# Minibinder mutations against a sucrose phosphatase-like protein

The target is a sucrose phosphatase-like domain-containing protein from Selenomonadaceae.

Target sequence: MDILFASDLDNTLLYSRRHRRAGDLCVERLAGAEQGFMTPPAVELLRRVRAAMRFIPVTTRSVEQYRRIAWPAGTEPAYAVTTNGAVLLYRGAEDAAWRAEVAPVVAAAQEELMRLHALHAENPAFLRCRIVDGAYLFVYCADHVDAEACAAAYRAETHLAVLCSGRKIYFFPQGLDKGAALCALRRRFAPARVYAAGDSIIDLPLLAAADRAFAPRDLPFADSPHIRRHTGAEPFSEWLLGRLMDEI

Starting binder sequence: MLTREEKKDLLIDLLLEAYEGKYDDEVGVNVLKDLEDSNEFEFEVTYYDKRDEERKQTVVVYVEER

Co-folded model of the target and the binder:
Amino acid sequence: MDILFASDLDNTLLYSRRHRRAGDLCVERLAGAEQGFMTPPAVELLRRVRAAMRFIPVTTRSVEQYRRIAWPAGTEPAYAVTTNGAVLLYRGAEDAAWRAEVAPVVAAAQEELMRLHALHAENPAFLRCRIVDGAYLFVYCADHVDAEACAAAYRAETHLAVLCSGRKIYFFPQGLDKGAALCALRRRFAPARVYAAGDSIIDLPLLAAADRAFAPRDLPFADSPHIRRHTGAEPFSEWLLGRLMDEI
Amino acid sequence: MLTREEKKDLLIDLLLEAYEGKYDDEVGVNVLKDLEDSNEFEFEVTYYDKRDEERKQTVVVYVEER
């Protein structure tokens, strides 16, 4: 396949129950409870995309969170990049060469990740504080906490990349990002053309590294000719997949 | 007046909001009992605590029309 499509999952191709619309398909369960959904038109479009090009998710999800997805027939990708680039899965199995390539980046951050985790494990401002697949630190702030202010303060105190989205703060090793992951995918697959999609500031390196990318209308970044913003009335997933199919 | 299904959906959304606001970014709400002729709904709420330990709570809600 000459075309690579690298896409974020959450709020890009699938949505939480909170954002569910009537008729959406449940594609993820947590302890039996419905968690993630796709719209029927997006499933049909994704089936066509999967048939026409190499579709690879690129997600912050842990390996275990990724494996909760029950892909509709004809949509399941053979490869997935989880853990913000730290893991490549092929048909559910971890790729050892990818792990070896990423290992120095993760190792360089290990002491600082453990320090921050220990420092904040008991902090009452944080409801969750965990190291994800040994590769990055995730923090979920209590609802009264100014997560942006916390993230800003940490940027002066650590050499890790600190990103904030809503009540979530991510501490990534420098060099562990979705852009670096896409560059590694380009080296591995040598595609003639690369498309990307994502919905948050964590996805900006992914979108920047693609030949053409799709983003929601409200994502704060300087306009770029190769990144198209959502313009339709339909859900972002349906719009981006439809525009992708129009490109080929 | 809400139907029984609409009441159930509203209660699930309220439980999700409450637990996500105070406990966890990933909350699951399962319906344990949904007896058509009952004013009782019984849910199991699953979330992860600060130490990444799975927690389950049974929540019973009675809805009466007055």

All structures and outcomes here are computed predictions, not laboratory measurements.

## Variant 1: p.Gly21Glu, p.Asp25Ser, p.Glu26Leu and p.Val27Gly

What follows from changing the binder's first helix and the loop after it?

Prediction: The variant scores far below the starting design, which remains the baseline. No reliable binding mode emerges. Originally, binder Asp25 pairs with target Arg128, and binder Glu26 with target Arg68 and Gln65. Removing both charges may be costly, though the other mutations could contribute.

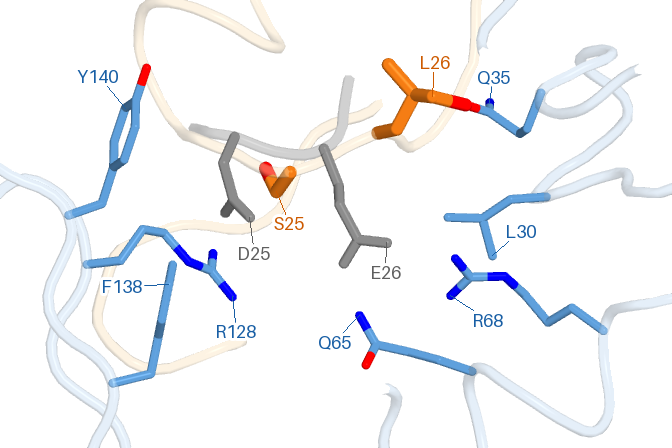
Mutations p.Glu26Leu and p.Asp25Ser are shown with target Gln65, Arg68 and Arg128, with old side chains gray, new ones orange and target residues blue. The close-ups each come from a single predicted structure, whose polar contacts are dashed; the text goes by what most predictions agree on, which may be fewer bonds.

## Variant 2: p.Arg4Gln and p.Lys22Arg

How do these two first-helix mutations fare?

Prediction: The variant scores about level with the baseline and is not kept. Binder position 4 makes no stable contact either way. Position 22 trades a salt bridge to target Asp143 for a graze of Leu127, suggesting that this bridge is dispensable.

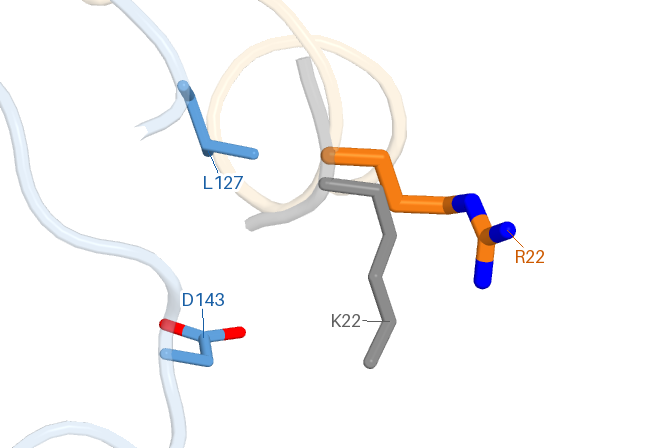
Mutation p.Lys22Arg is shown with target Leu127 and Asp143.

## Variant 3: p.Glu20Gln, p.Gly21Glu, p.Glu26Lys and p.Asp52Gly

What happens when charges change in the helix, loop and third strand?

Prediction: It scores far below the baseline, which stands. The model cannot place it with confidence. Binder Glu20, Glu26 and Asp52 normally pair with target Arg18, Arg68 and Arg128, respectively. All three acids are gone, and the new lysine may repel Arg68.

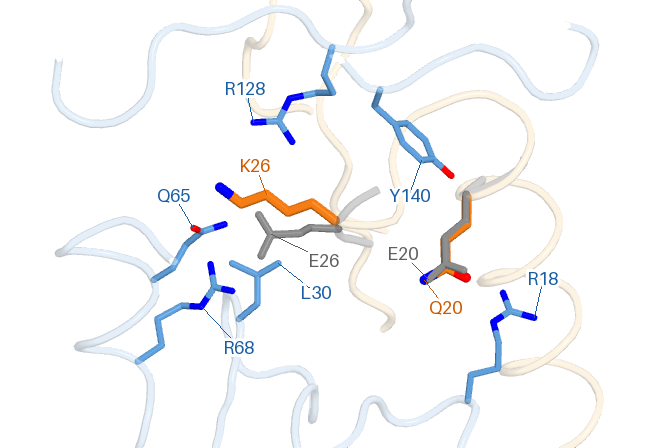
Mutations p.Glu26Lys and p.Glu20Gln, overlaid on the earlier design's pose, are shown with target Arg18, Arg68 and Tyr140.

## Variant 4: p.Gly28Phe, p.Thr46Leu, p.Tyr48Gln and p.Asp52Gln

How does the binder respond to mutations across its three strands?

Prediction: The baseline stays, as the variant scores far below it, with no dependable pose. It gives up binder Tyr48's ring against target Leu30 and Arg128, and Asp52's salt bridge to that arginine. Added bulk at binder positions 28 and 46 might also crowd the target around Ala31 and Ala33.

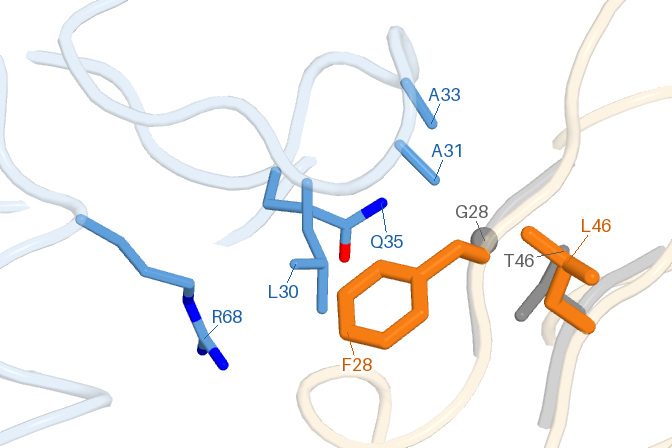
Mutations p.Gly28Phe and p.Thr46Leu are shown with target Leu30, Ala31 and Ala33.

## Variant 5: p.Asp25Glu, p.Glu26Asp, p.Val27Ala and p.Lys56Arg

What comes of charge-preserving mutations in the loop and third strand?

Prediction: This variant scores below the baseline and is dropped. Binder Glu25 pairs with target Lys168, abandoning Arg128 and the packing against Phe138 and Tyr140. The shorter binder Asp26 takes up Arg128 but leaves Gln65 and Arg68. Positions 27 and 56 keep their contacts, so the reach of each acid may matter alongside its charge.

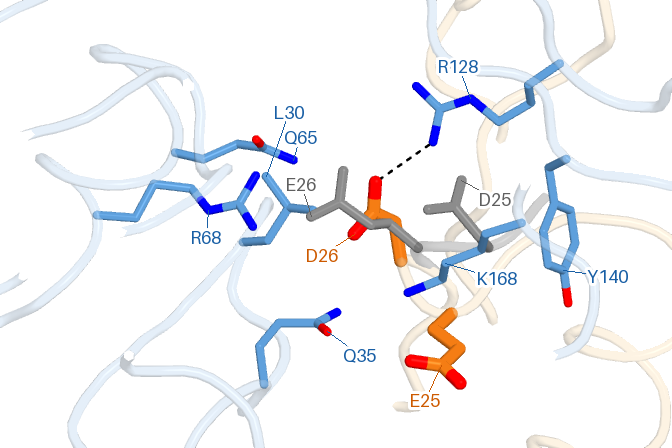
Mutations p.Glu26Asp and p.Asp25Glu are shown with target Arg68, Arg128 and Lys168.

## Variant 6: p.Asp25Glu, p.Val27Ala, p.Asp49Asn and p.Lys56Thr

How do two of those loop mutations fare with different strand partners?

Prediction: The combination scores far below the baseline and is discarded. Its placement is uncertain. Lengthening binder Asp25 may again disturb its fit against target Phe138 and Tyr140. Binder Asp49 and Lys56 only brush the target, so contacts do not explain the steeper fall.

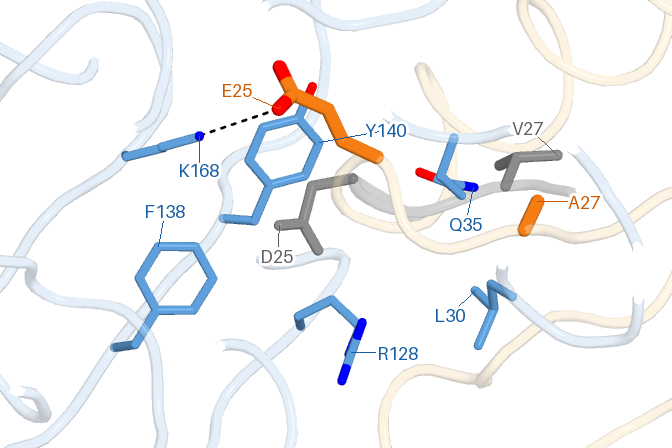
Mutations p.Asp25Glu and p.Val27Ala are shown with target Gln35, Phe138 and Tyr140.

## Variant 7: p.Asp9Asn, p.Leu16Phe, p.Lys50Met and p.Asp52Asn

What results from mutating the helix and the turn between the last two strands?

Prediction: With a score far below the baseline, it is set aside. No convincing complex forms. Neutral asparagines at binder positions 9 and 52 cannot sustain salt bridges to target Arg17 and Arg128. Methionine also lacks the amine with which binder Lys50 can hydrogen-bond to the backbone of target Glu122 and Asn123.

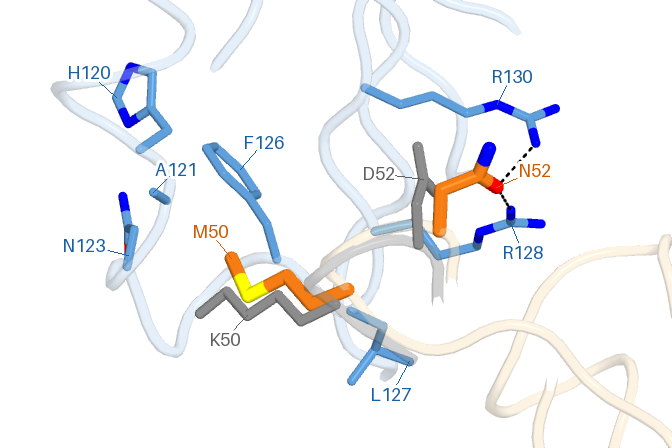
Mutations p.Lys50Met and p.Asp52Asn are shown with target Asn123, Arg128 and Arg130.

## Variant 8: p.Asp13Trp, p.Glu17Ser, p.Glu26Ile and p.Tyr48Trp

How do uncharged replacements fare in the helix, loop and second strand?

Prediction: They score far below the baseline, which is retained. The pose is unreliable. Binder Asp13, Glu17 and Glu26 had paired with target Arg17, Arg18 and Arg68, so lost charge matching is a plausible cause. The larger ring at 48 cannot be judged separately.

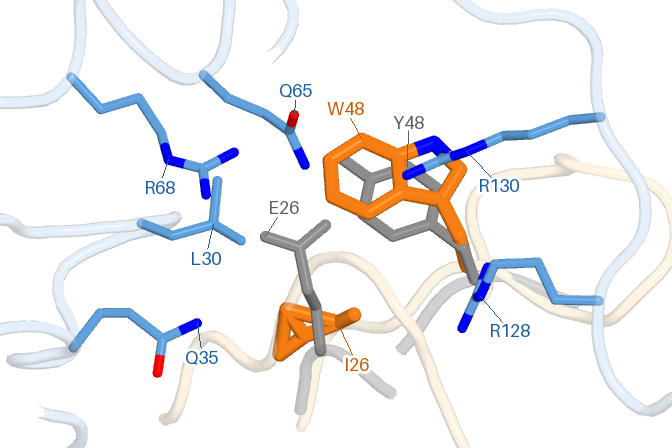
Mutations p.Glu26Ile and p.Tyr48Trp are shown with target Leu30, Arg68 and Arg128.

## Variant 9: p.Gly28His and p.Val29Leu

What does enlarging two first-strand residues do?

Prediction: The pair scores far below the baseline and is not adopted. No trustworthy pose is found. Both original binder residues lie lightly against target Ala33, with Gly28 also near Leu30 and Gln35. As in variant 4, a ring at 28 may lack room or disturb a backbone shape that glycine allows.

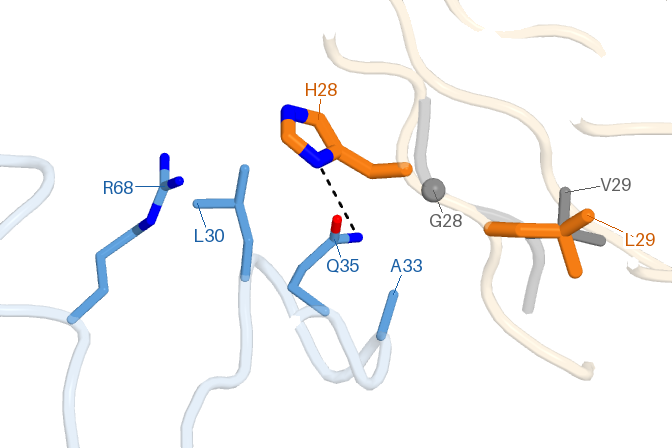
Mutations p.Gly28His and p.Val29Leu are shown with target Leu30, Ala33 and Gln35.

## Variant 10: p.Leu16Ile, p.Gly21Asp, p.Tyr48Phe and p.Glu54Met

What is the effect of two helix and two strand mutations together?

Prediction: The variant scores above the baseline and replaces it, carrying all four mutations forward. Binder Ile16 still rests on target Arg17, and Phe48 on target Leu30 and Arg128, while Met54 grazes that leucine. Binder Asp21 loses a backbone hydrogen bond to target Arg167 and sits near the like-charged Asp143. These contacts do not explain the gain.

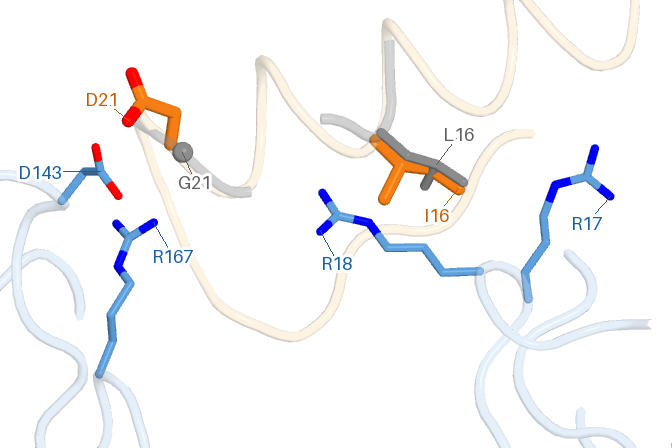
Mutations p.Gly21Asp and p.Leu16Ile are shown with target Arg17, Asp143 and Arg167.

## Variant 11: p.Ile12Phe, p.Glu20Gln, p.Asp21Lys and p.Phe48Tyr

What happens when three helix mutations accompany tyrosine's return to the second strand?

Prediction: It scores below the new baseline, which holds. Binder Lys21 gains a salt bridge to target Asp143, and positions 12 and 48 keep their packing. However, binder Gln20 loses the bridge to target Arg18 and the hydrogen bond to Tyr140, which may outweigh the new pairing.

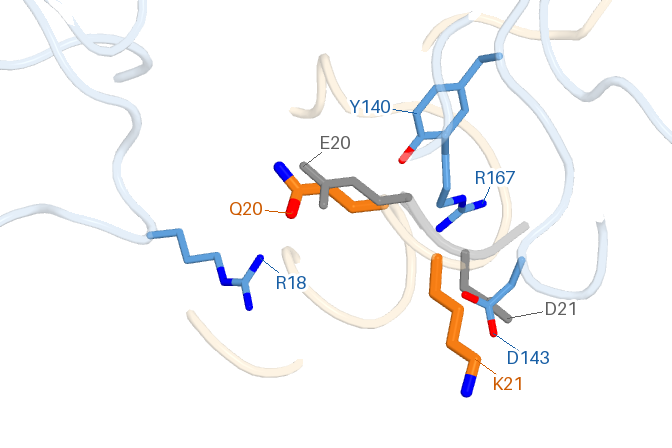
Mutations p.Asp21Lys and p.Glu20Gln are shown with target Arg18, Tyr140 and Asp143.

## Variant 12: p.Asp21Glu and p.Glu26Asn

How does a longer helix acid combine with a neutral loop residue?

Prediction: Together they score below the baseline, and neither is kept. Binder Glu21 gains a salt bridge to target Arg167. Binder Asn26 holds only a hydrogen bond to target Arg68, where glutamate engaged Gln65, Arg68 and Arg128. That loss is the likelier cause, although binder Phe48 also slips off Arg128.

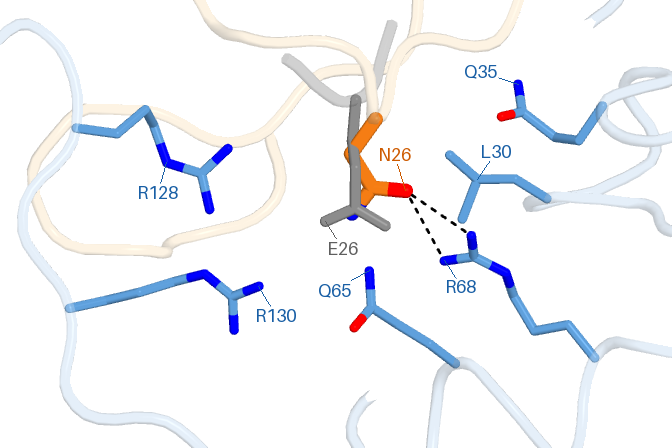
Mutation p.Glu26Asn is shown with target Gln65, Arg68 and Arg128.

## Variant 13: p.Lys22Arg and p.Tyr47Phe

What do these conservative helix and second-strand mutations produce?

Prediction: The pair scores above the baseline and becomes the new one. Binder position 22 still skims target Leu127, and 47 has no stable contact. Elsewhere, binder Asp21 and Asp24 gain bonds to target Tyr140 and Lys168, while binder Asp13 loses its bridge to target Arg17. Since p.Lys22Arg also appeared in the level-scoring variant 2, any benefit may be indirect or depend on context.

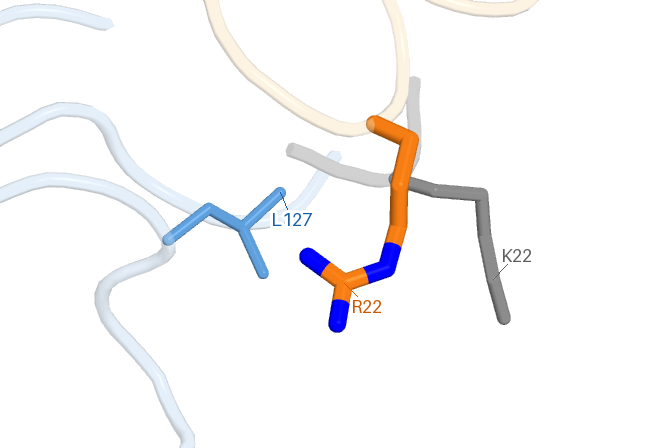
Mutation p.Lys22Arg is shown with target Leu127.

## Variant 14: p.Ile16Leu, p.Glu20Asp, p.Tyr23Phe and p.Phe48His

How do three modest helix mutations fare beside a second-strand histidine?

Prediction: This set scores far below the baseline and is left behind. Binder Asp20 keeps the bridge to target Arg18 and adds one to Arg167, while Phe23 remains peripheral. However, binder Leu16 loses packing against target Arg18, and the more polar His48 leaves target Leu30. Lost packing may count for more than the added bridge.

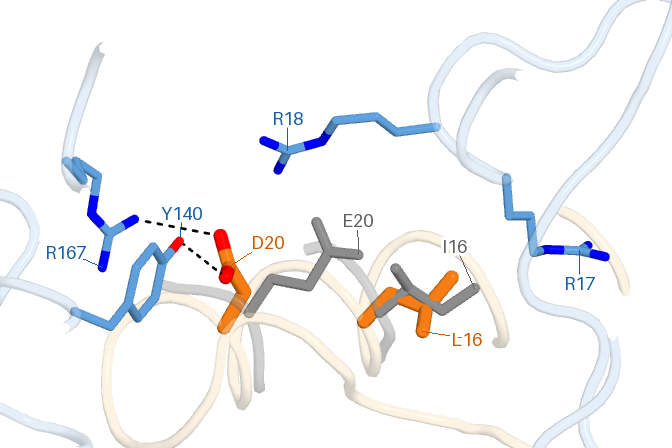
Mutations p.Glu20Asp and p.Ile16Leu are shown with target Arg17, Arg18 and Arg167.

## Variant 15: p.Asp24Ser, p.Asp37Gly, p.Asp49Asn and p.Tyr62Asp

What follows from removing three aspartates and adding one across the loops and strands?

Prediction: The variant scores above the baseline, and all four mutations carry forward. Binder Ser24 gives up salt bridges to target Arg128 and Lys168, Asn49 stays in light contact, and positions 37 and 62 have no steady partners. Meanwhile, binder Asp9 and Asp13 gain bridges to target Arg17, and Asp13 also to Arg20. Better helix seating might explain the gain, but no single mutation can be credited.

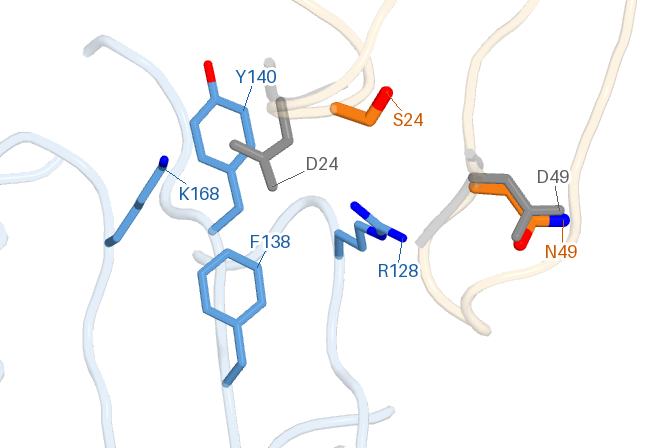
Mutations p.Asp24Ser and p.Asp49Asn are shown with target Arg128, Tyr140 and Lys168.

## Variant 16: p.Glu20Lys, p.Val29Leu, p.Phe48Asp and p.Lys50Ile

What happens when charges change in the helix, second strand and turn, alongside a first-strand leucine?

Prediction: The result scores below the baseline, which is unchanged. Binder Lys20 loses the bridge to target Arg18, and Asp48 loses the packing against target Leu30 and Arg128. Binder Ile50 packs broadly but lacks lysine's hydrogen bonds to target Ala121 and Asn123. New backbone bonds from binder Leu29 to target Ala31 and Ala33 apparently do not compensate.

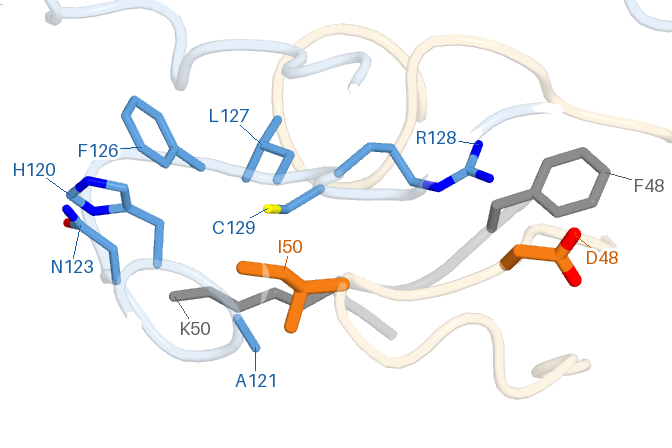
Mutations p.Lys50Ile and p.Phe48Asp are shown with target Ala121, Asn123 and Arg128.

## Variant 17: p.Val27His and p.Lys50Phe

How does the binder respond to rings in the loop and turn?

Prediction: It scores far below the baseline, so both mutations are dropped. Binder His27 keeps the backbone bond to target Gln35. Binder Phe50 retains backbone pairing with target Leu127 and Cys129 but loses the hydrogen bonds to Ala121 and Asn123. The site may prefer lysine's flexible chain and amine, though histidine could share the blame.

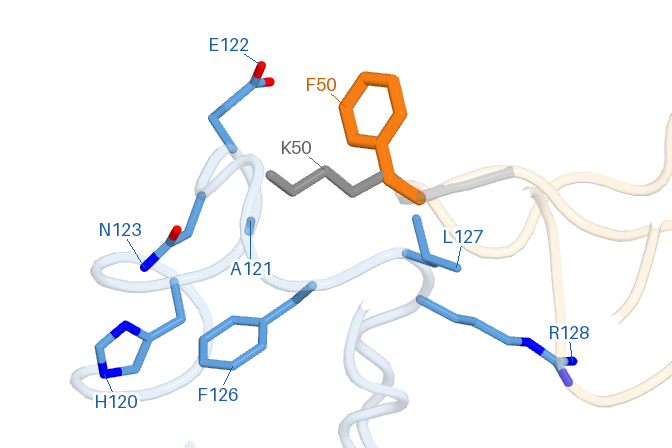
Mutation p.Lys50Phe is shown with target Ala121, Glu122, Asn123 and Leu127.

## The final design

The best design is variant 15, which includes the mutations of variants 10 and 13. It scores far above the starting design, with a confidently predicted interface.

Final sequence: MLTREEKKDLLIDLLIEAYEDRYSDEVGVNVLKDLEGSNEFEFEVTFFNKRDEMRKQTVVVDVEER

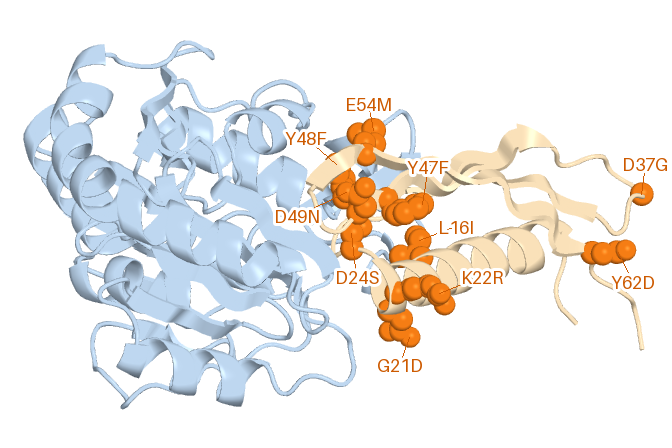
The final complex shows the target in pale blue and the binder in pale orange, with side chains that differ from the start as orange spheres.

## What the predictions favor

The predictions favor acids matched to this arginine-rich site. On the binder's helix, Asp9 and Asp13 pair with target Arg17 and Arg20, and Glu20 with target Arg18. Binder Asp25, Glu26 and Asp52 converge on target Arg128, with Glu26 also reaching Gln65 and Arg68. The acid at binder position 24 appears dispensable.

Nonpolar contacts complete the modelled interface: binder Ile12 lies against target Arg17, and Phe48 against target Leu30 and Arg128. Lysine is favored at binder position 50, where it hydrogen-bonds to target backbone. Binder Val27 bonds to target Gln35, and binder Asn30 to the backbone of target Ala31 and Ala33.

The predictions disfavor neutralizing or resizing the acids at binder positions 20, 25 and 26, removing the charge at 52, placing a ring at 28, putting strongly polar residues at 48, and making 50 hydrophobic. Because every variant combines mutations, these preferences are inferences from recurring patterns.